# Substitutions in a minibinder against a Vibrio hypothetical protein

The target was a hypothetical protein from Vibrio.

Target sequence: MTFHTTRGNTMSDRQSVFREILTSYHAYADEPEKQRVMAVQSALEIIKADVAASGERKVYNIEQNMDKLSEYADAIQEALKKY

Starting binder: SNSERRHRLFIRFIPLMVDYNVTFSNYEASGSEEDREELLEVLEQLIEALEELVSEYDESSGEYRGFKSLLDSAREDLREVRAQ

Computed backbone of the complex, before any changes:
Amino acid sequence: MTFHTTRGNTMSDRQSVFREILTSYHAYADEPEKQRVMAVQSALEIIKADVAASGERKVYNIEQNMDKLSEYADAIQEALKKY
Amino acid sequence: SNSERRHRLFIRFIPLMVDYNVTFSNYEASGSEEDREELLEVLEQLIEALEELVSEYDESSGEYRGFKSLLDSAREDLREVRAQ
Repeated sequence: MTFHTTRGNTMSDRQSVFREILTSYHAYADEPEKQRVMAVQSALEIIKADVAASGERKVYNIEQNMDKLSEYADAIQEALKKY
Repeated sequence: SNSERRHRLFIRFIPLMVDYNVTFSNYEASGSEEDREELLEVLEQLIEALEELVSEYDESSGEYRGFKSLLDSAREDLREVRAQ
């Protein structure tokens, strides 16, 4: 059964990589460093999707906020513990 | 400060994006009423978080446009899932 709906703008198309990373995350429970890389990748995909949705070339300024990226990855890993 | 509040809101928003993508994937796979209800609850929370984020930025800013675009998409998802 398929109920995927084309939304016609940003969320579905940009979420595919993010969703793929998150749904495969728990397969790597014995490789915590890989899970950390996946969490960092997920944080970057959220930021990347947000910039693309705005229609601007401005990059969410991740280079100036590397400590915040680590905090975002922590939040993602904590959220994934529920699943 | 405004910077501290914006950071706090973004930190709340990130786990909801995780919740959304996992619960959306679960509902796509199962079609079950339980998974639909869980996705609806997450969408409502995500929309609330996005509304707060949108209110933090000037309408001319890239951050406003980005969060507003996500908010519009989440609202459309909520309408579509409710109709199912």

All structures and binding changes described here were computed predictions, and none was checked by measurement.

## Candidate 1: M17L

In silico, M17L lowered affinity for the target. On binder helix 1, Met17 had rested against the target's Met11, whereas leucine met target Phe18 and Ile46 instead. Both side chains are hydrophobic, but leucine is shorter and branched, and in this background its new contacts apparently did not make up for the old one. The starting sequence remained the working design.

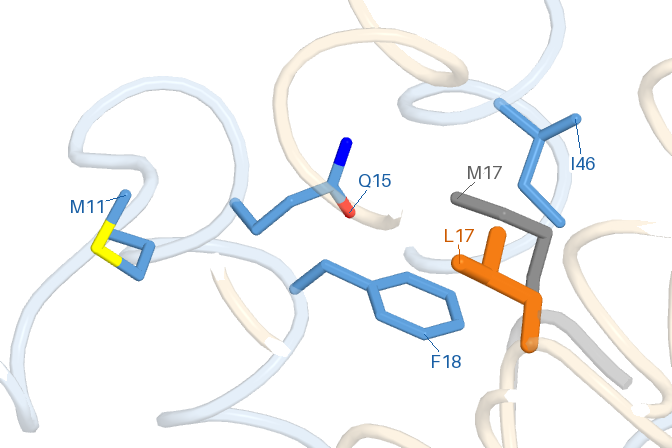
M17L, with the old side chain in gray, the new one in orange, and target Met11, Gln15, Phe18 and Ile46 in blue. In every panel, a dashed line is a polar contact in that particular model; the description keeps to bonds found in a majority of the models.

## Candidate 2: A74F

After A74F, the binder was predicted to bind more loosely. Ala74, on binder helix 3, had only grazed target Met11, and the much larger phenylalanine merely brushed target Gln15. Binder Thr23 also lost contact with target Tyr83. The ring probably added bulk without finding a pocket, and alanine was retained.

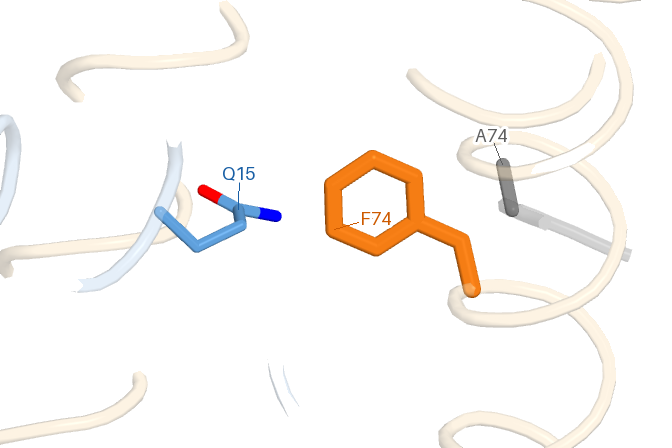
A74F beside target Gln15.

## Candidate 3: F13I

With F13I, predicted binding went down. Phe13 on binder helix 1 had made marginal contact with target Ile46, and isoleucine made no lasting contact at all. Binder His7 and Ile14 gained interactions, while binder Thr23 lost target Tyr83. These mixed changes did not clearly explain the loss, though the ring may have supported its neighbors. Phe13 stayed.

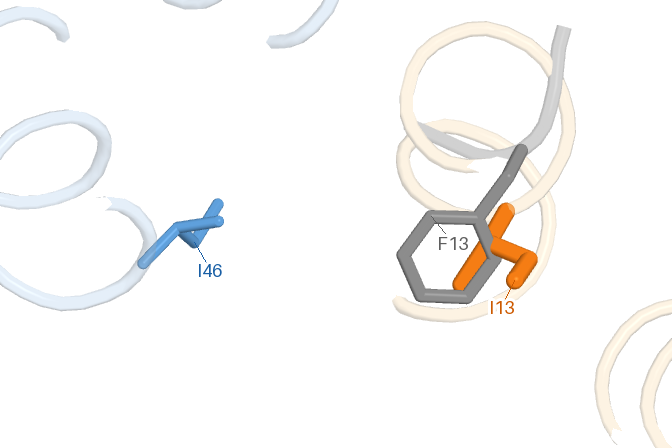
F13I shown with target Ile46.

## Candidate 4: I14R

Against the target, I14R made for a far worse binder in the prediction. Ile14 on binder helix 1 had nestled against target Tyr72 and Ile76. The arginine variant could not be placed reliably on the target, so its contacts were unknown. A long, charged side chain would plausibly crowd this hydrophobic patch and be costly to strip of water. The substitution was dropped.

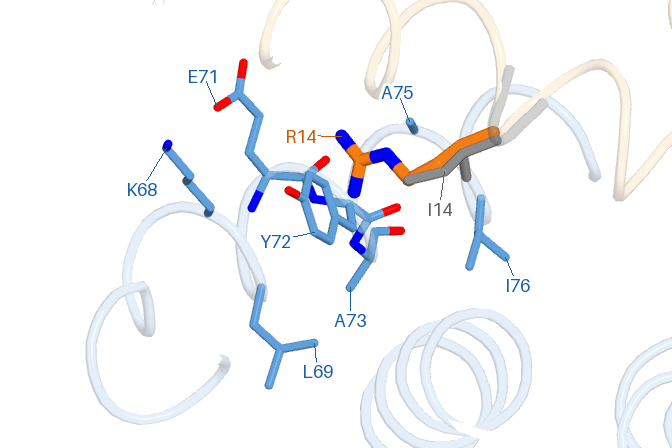
I14R laid onto the earlier design's pose, among target residues including Glu71, Tyr72, Ala75 and Ile76.

## Candidate 5: L70V

The computed outcome of L70V was a loss of binding. Leu70 on binder helix 3 had lightly touched target Met11 and Asp50, and the shorter valine held neither. The binder shifted on the target, so that its Phe67 reached target Asp50 while its Met17 and Ser73 both left target Met11. Leucine may therefore have helped set the docking geometry despite its faint direct contacts, and it was kept.

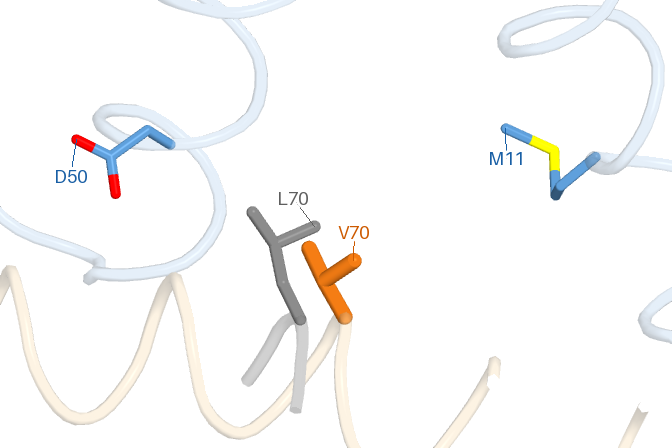
L70V with target Met11 and Asp50.

## Candidate 6: D77E

D77E, compared with the working design, was predicted to preserve affinity. Asp77 on binder helix 3 had no consistent partner on the target. Glutamate, with the same charge and an extra methylene, reached target Phe3, while binder Thr23 lost target Tyr83. Contact so near the target's potentially flexible N-terminus may have been worth little. Asp77 stayed.

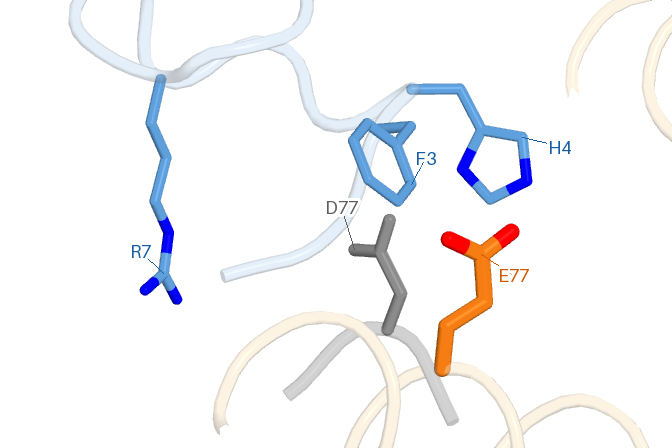
D77E near target Phe3, His4 and Arg7.

## Candidate 7: P15K

In silico, P15K raised affinity for the target. Pro15 sat within binder helix 1 and only skimmed target Ala75 and Ala79, whereas lysine lay against both. Elsewhere, binder Tyr20 gained a hydrogen bond to the backbone of target Ser12, binder Asn21 settled against target Arg19, and binder Leu46 reached target Met11.

Proline cannot donate a backbone hydrogen bond and tends to bend helices, so replacing it may have steadied the main binding helix. Lysine's hydrocarbon stem probably also suited the small, nonpolar alanines. The substitution could not separate these effects. P15K entered the working design.

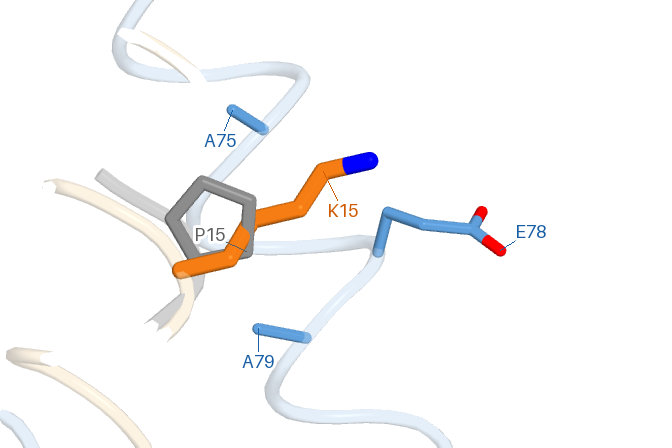
P15K facing target Ala75, Glu78 and Ala79.

## Candidate 8: S73A

After S73A, the binder was expected to bind as before. Ser73 on binder helix 3 had touched target Met11 and hydrogen-bonded to target Arg14. Alanine lost that bond but stayed against both residues, and its backbone formed a hydrogen bond with the Met11 backbone. Binder Asn21 gained a bond to target Arg19, while binder Tyr27, Leu46 and Gln84 lost contacts. The changes seemed to balance, and serine was retained.

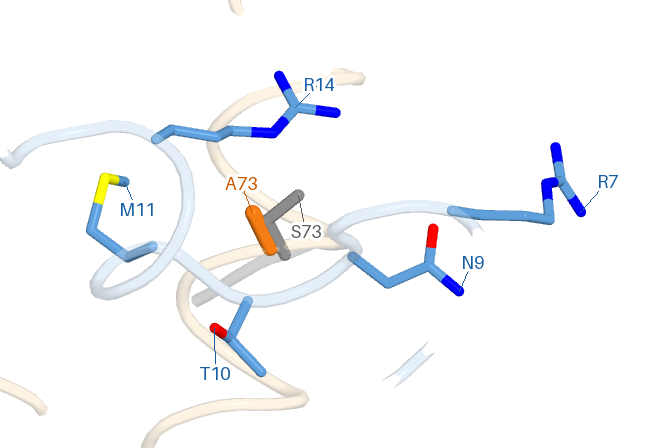
S73A with target Arg7, Asn9, Thr10, Met11 and Arg14.

## Candidate 9: E28D

With E28D, predicted binding stayed put. Glu28, late in binder helix 1, had formed a salt bridge with target Arg19. The shorter aspartate gave this up and only brushed target Phe3 and His4. Salt bridges at an interface edge often add little because water competes for both charges, which may have applied here. The working design kept Glu28.

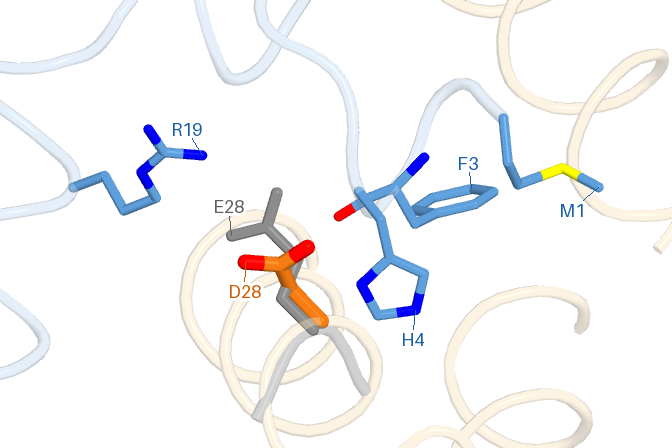
E28D with target Met1, Phe3, His4 and Arg19.

## Candidate 10: G66V

Against the target, G66V made for a worse binder as modelled. Gly66 on binder helix 3 lay just within reach of target Ala53 and Ser54. Valine made firmer contact with Ala53, but binder His7 no longer rested against target Glu71. Its branched side chain may have acted as a wedge where the proteins approached closely. Glycine stayed.

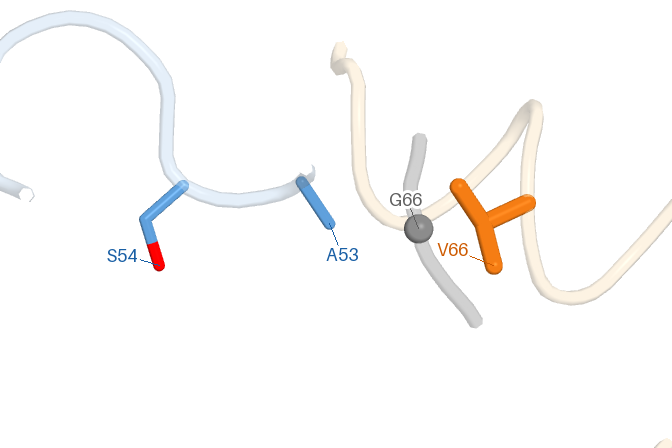
G66V opposite target Ala53 and Ser54.

## Candidate 11: Y20F

The predicted outcome of Y20F was no real change in binding. Tyr20 on binder helix 1 had leaned on target Met11 and hydrogen-bonded to the backbone of target Ser12. Phenylalanine lacked the hydroxyl but still touched both residues. Binder Ser73 picked up target Asn9 and Thr10, while binder Tyr27 and Leu46 lost contacts. The hydroxyl appeared dispensable, but the substitution was not carried forward.

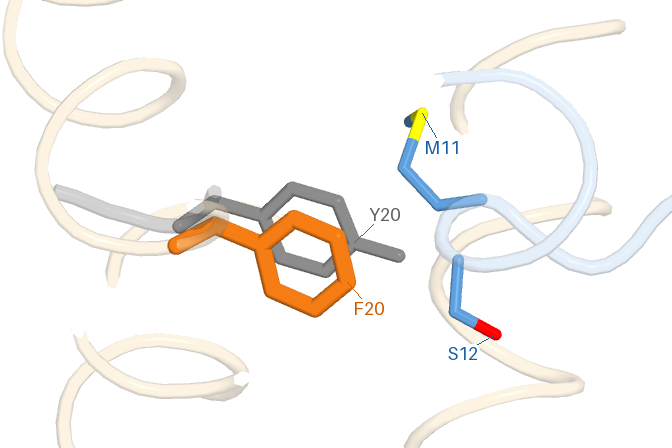
Y20F beside target Met11 and Ser12.

## Candidate 12: F24Y

F24Y, compared with the working design, was predicted to maintain affinity. Phe24 on binder helix 1 had contacted target Phe3 and Ser12, and tyrosine kept Ser12 while exchanging Phe3 for target Arg19. Binder Tyr27 and Gln84 also let go of Phe3, again suggesting that this end of the target mattered little. The added hydroxyl formed no hydrogen bond with the target, and Phe24 remained.

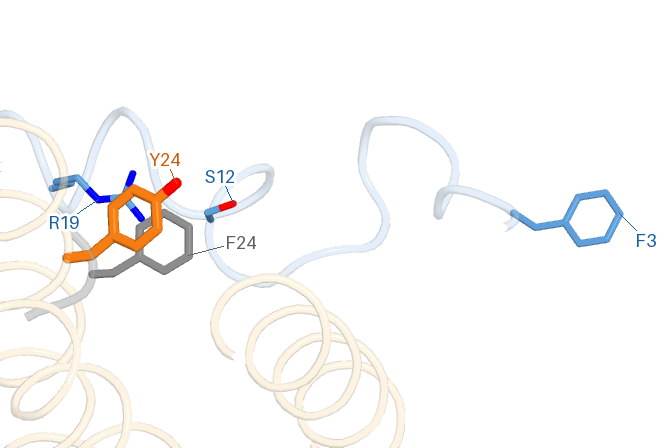
F24Y with target Phe3, Ser12 and Arg19.

## Candidate 13: I14L

In silico, I14L left affinity essentially unaltered. Binder Ile14 had contacted target Ile46, Tyr72 and Ile76 in the working design, and leucine kept Ile46 and Tyr72. Set beside the large predicted loss with arginine, this suggested that the site needed a hydrophobic side chain of about this size but tolerated different branching. Isoleucine was retained.

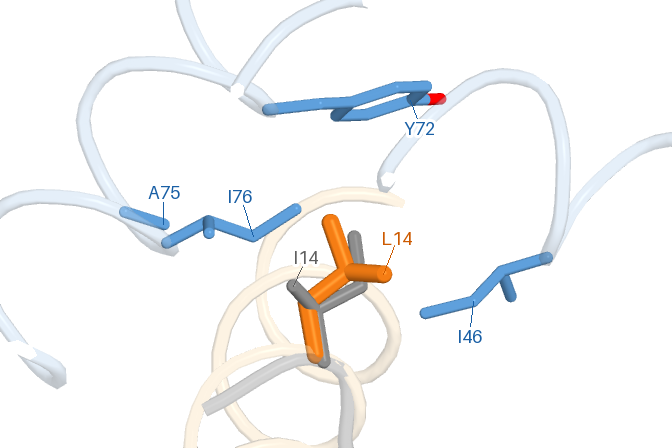
I14L among target Ile46, Tyr72, Ala75 and Ile76.

## Candidate 14: S73G

After S73G, the binder was predicted to bind about as tightly as before. Removing this helix 3 side chain eliminated the hydrogen bond to target Arg14 and left only a glancing contact with target Met11. Elsewhere, binder Asn21 gained a hydrogen bond to target Arg19, and binder His7 eased away from target Glu71. As with alanine, the serine hydroxyl seemed unnecessary. The working design did not change.

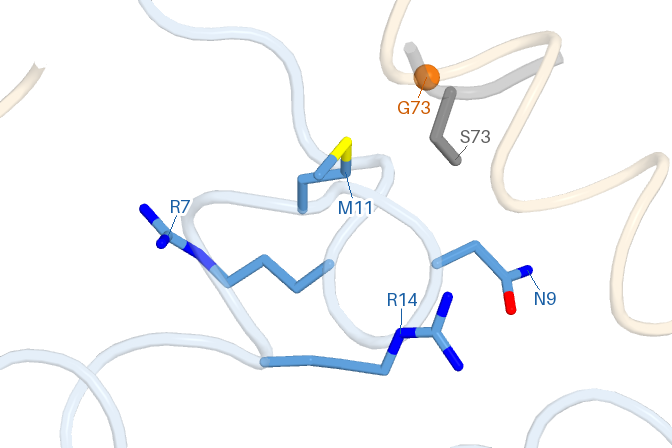
S73G near target Arg7, Asn9, Met11 and Arg14.

## Candidate 15: K15R

With K15R, computed binding held steady. Lys15 on binder helix 1 had covered target Ala75 and Ala79, while arginine kept only Ala79. Both residues are long, positively charged and comfortable in a helix, which probably made them interchangeable here. Arginine thus fared very differently at adjacent binder positions 14 and 15, which pointed in different directions around the helix. Lysine stayed.

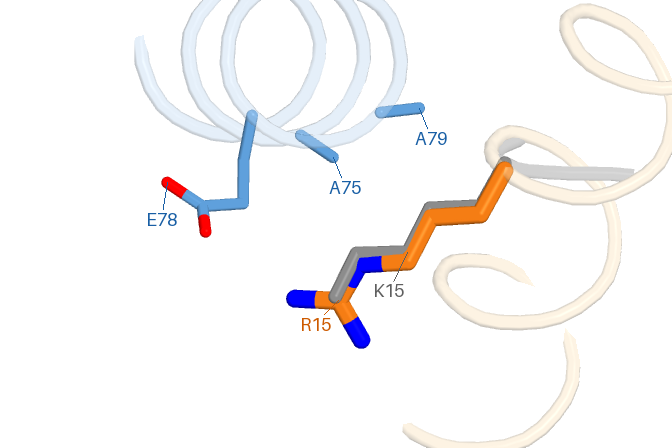
K15R opposite target Ala75, Glu78 and Ala79.

## Candidate 16: V18A

Against the target, V18A made for a weaker predicted binder. Val18, in the middle of binder helix 1, had fitted among target Leu22, Ile76, Ala79 and Leu80. Alanine reached only Leu80, and interactions made by binder His7, Tyr20 and Leu46 also disappeared. Although alanine favors helices, it probably left this hydrophobic pocket underfilled. Valine was kept.

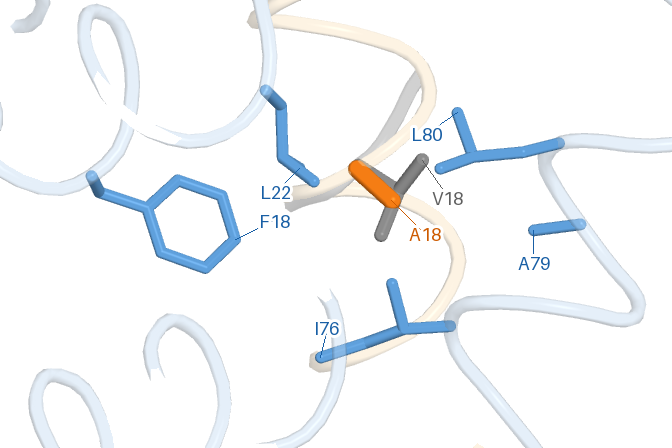
V18A among target Phe18, Leu22, Ile76, Ala79 and Leu80.

## Candidate 17: V22M

The modelled outcome of V22M was a gain in binding. Binder Val22, a turn along helix 1 from Val18, had reached only target Tyr83. Methionine kept that contact and extended to target Leu22, Thr23 and Leu80. Its long, flexible side chain probably filled nonpolar space beyond valine's reach, enlarging the patch around binder Val18.

Binder Asn21 also gained contact with target Leu22 and a hydrogen bond to target Arg19, and binder Asp77 met target Met11. Contacts from binder Tyr27, Leu46 and Gln84 fell away. V22M joined P15K in the working design.

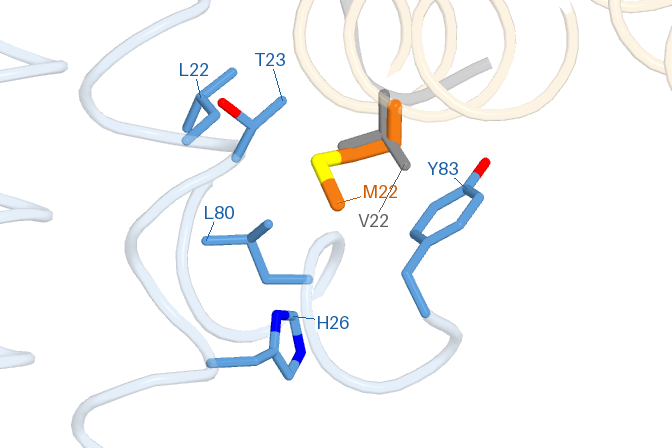
V22M with target Leu22, Thr23, His26, Leu80 and Tyr83.

## Candidate 18: M17L with Lys15 and Met22 in place

M17L, compared with the updated working design, was predicted to preserve affinity. Binder Met17 had been touching target Met11, Gln15 and Phe18, and leucine retained only Phe18. The same substitution had been unfavorable in the starting sequence. The contacts did not clearly explain the difference, although firmer anchoring elsewhere on helix 1 may have made this position more forgiving. Methionine remained.

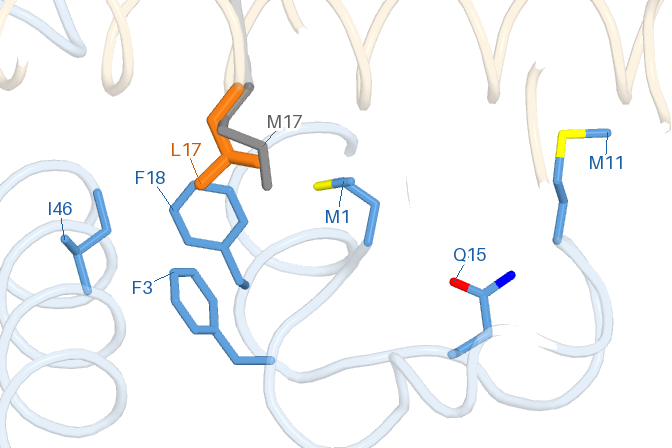
M17L with target residues including Met11, Gln15, Phe18 and Ile46.

## Candidate 19: S73A with Lys15 and Met22 in place

In silico, S73A again made no real difference to affinity. In this background, binder Ser73 had touched target Met11 and hydrogen-bonded to the backbone of target Asn9. Alanine instead sat against target Thr10, Met11 and Arg14, with a hydrogen bond between its backbone and that of Met11. Binder Asp77 gained target Thr10, while binder Lys15 lost its salt bridge to target Glu78. The site seemed to accept several small residues, and serine stayed.

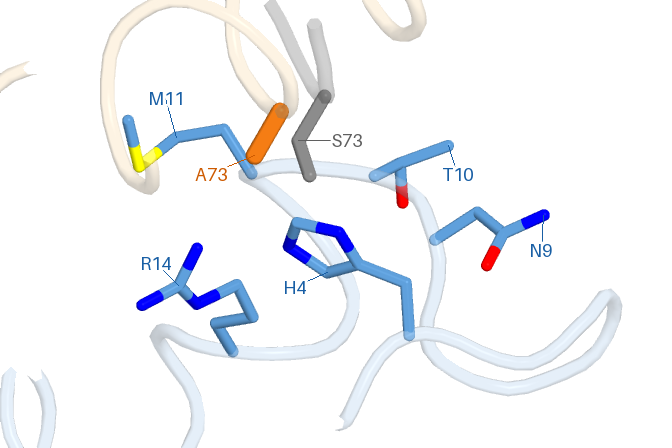
S73A beside target His4, Asn9, Thr10, Met11 and Arg14.

## The final design

The best design overall carried P15K and V22M: SNSERRHRLFIRFIKLMVDYNMTFSNYEASGSEEDREELLEVLEQLIEALEELVSEYDESSGEYRGFKSLLDSAREDLREVRAQ

It was predicted to bind far better than the starting sequence, and its interface was modelled with confidence.

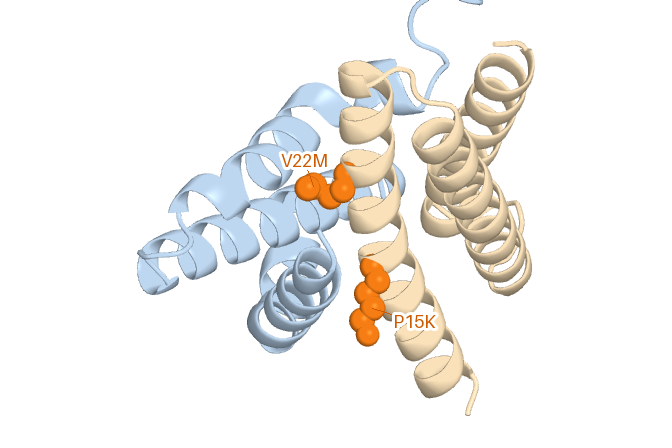
The whole final complex, with the target in pale blue, the binder in pale orange and the side chains from P15K and V22M as orange spheres.

## What this target wanted from a binder

The predictions favored a hydrophobic stripe along binder helix 1. It had isoleucine or leucine at position 14 against target Ile46 and Tyr72, valine at 18 in the pocket lined by target Leu22, Ile76, Ala79 and Leu80, and methionine at 22 extending that patch to target Thr23 and Tyr83. Methionine was the safer choice at binder position 17, and lysine or arginine suited position 15. Binder Phe10 and Ile11 also lay against target Tyr72, while binder His7, Asp19 and Asn21 made polar links to target Glu71, Lys82 and Arg19, respectively, though none of these was varied.

The edges were more permissive. Either phenylalanine or tyrosine served at binder positions 20 and 24, either acidic residue at 28 and 77, and serine, alanine or glycine at 73. Hydrogen bonds and salt bridges at these sites could be lost with little predicted effect.

The predictions disfavored arginine at binder position 14 most strongly. They also argued against proline at 15, smaller replacements for binder Phe13, Val18 and Leu70, and added bulk at binder Gly66 and Ala74.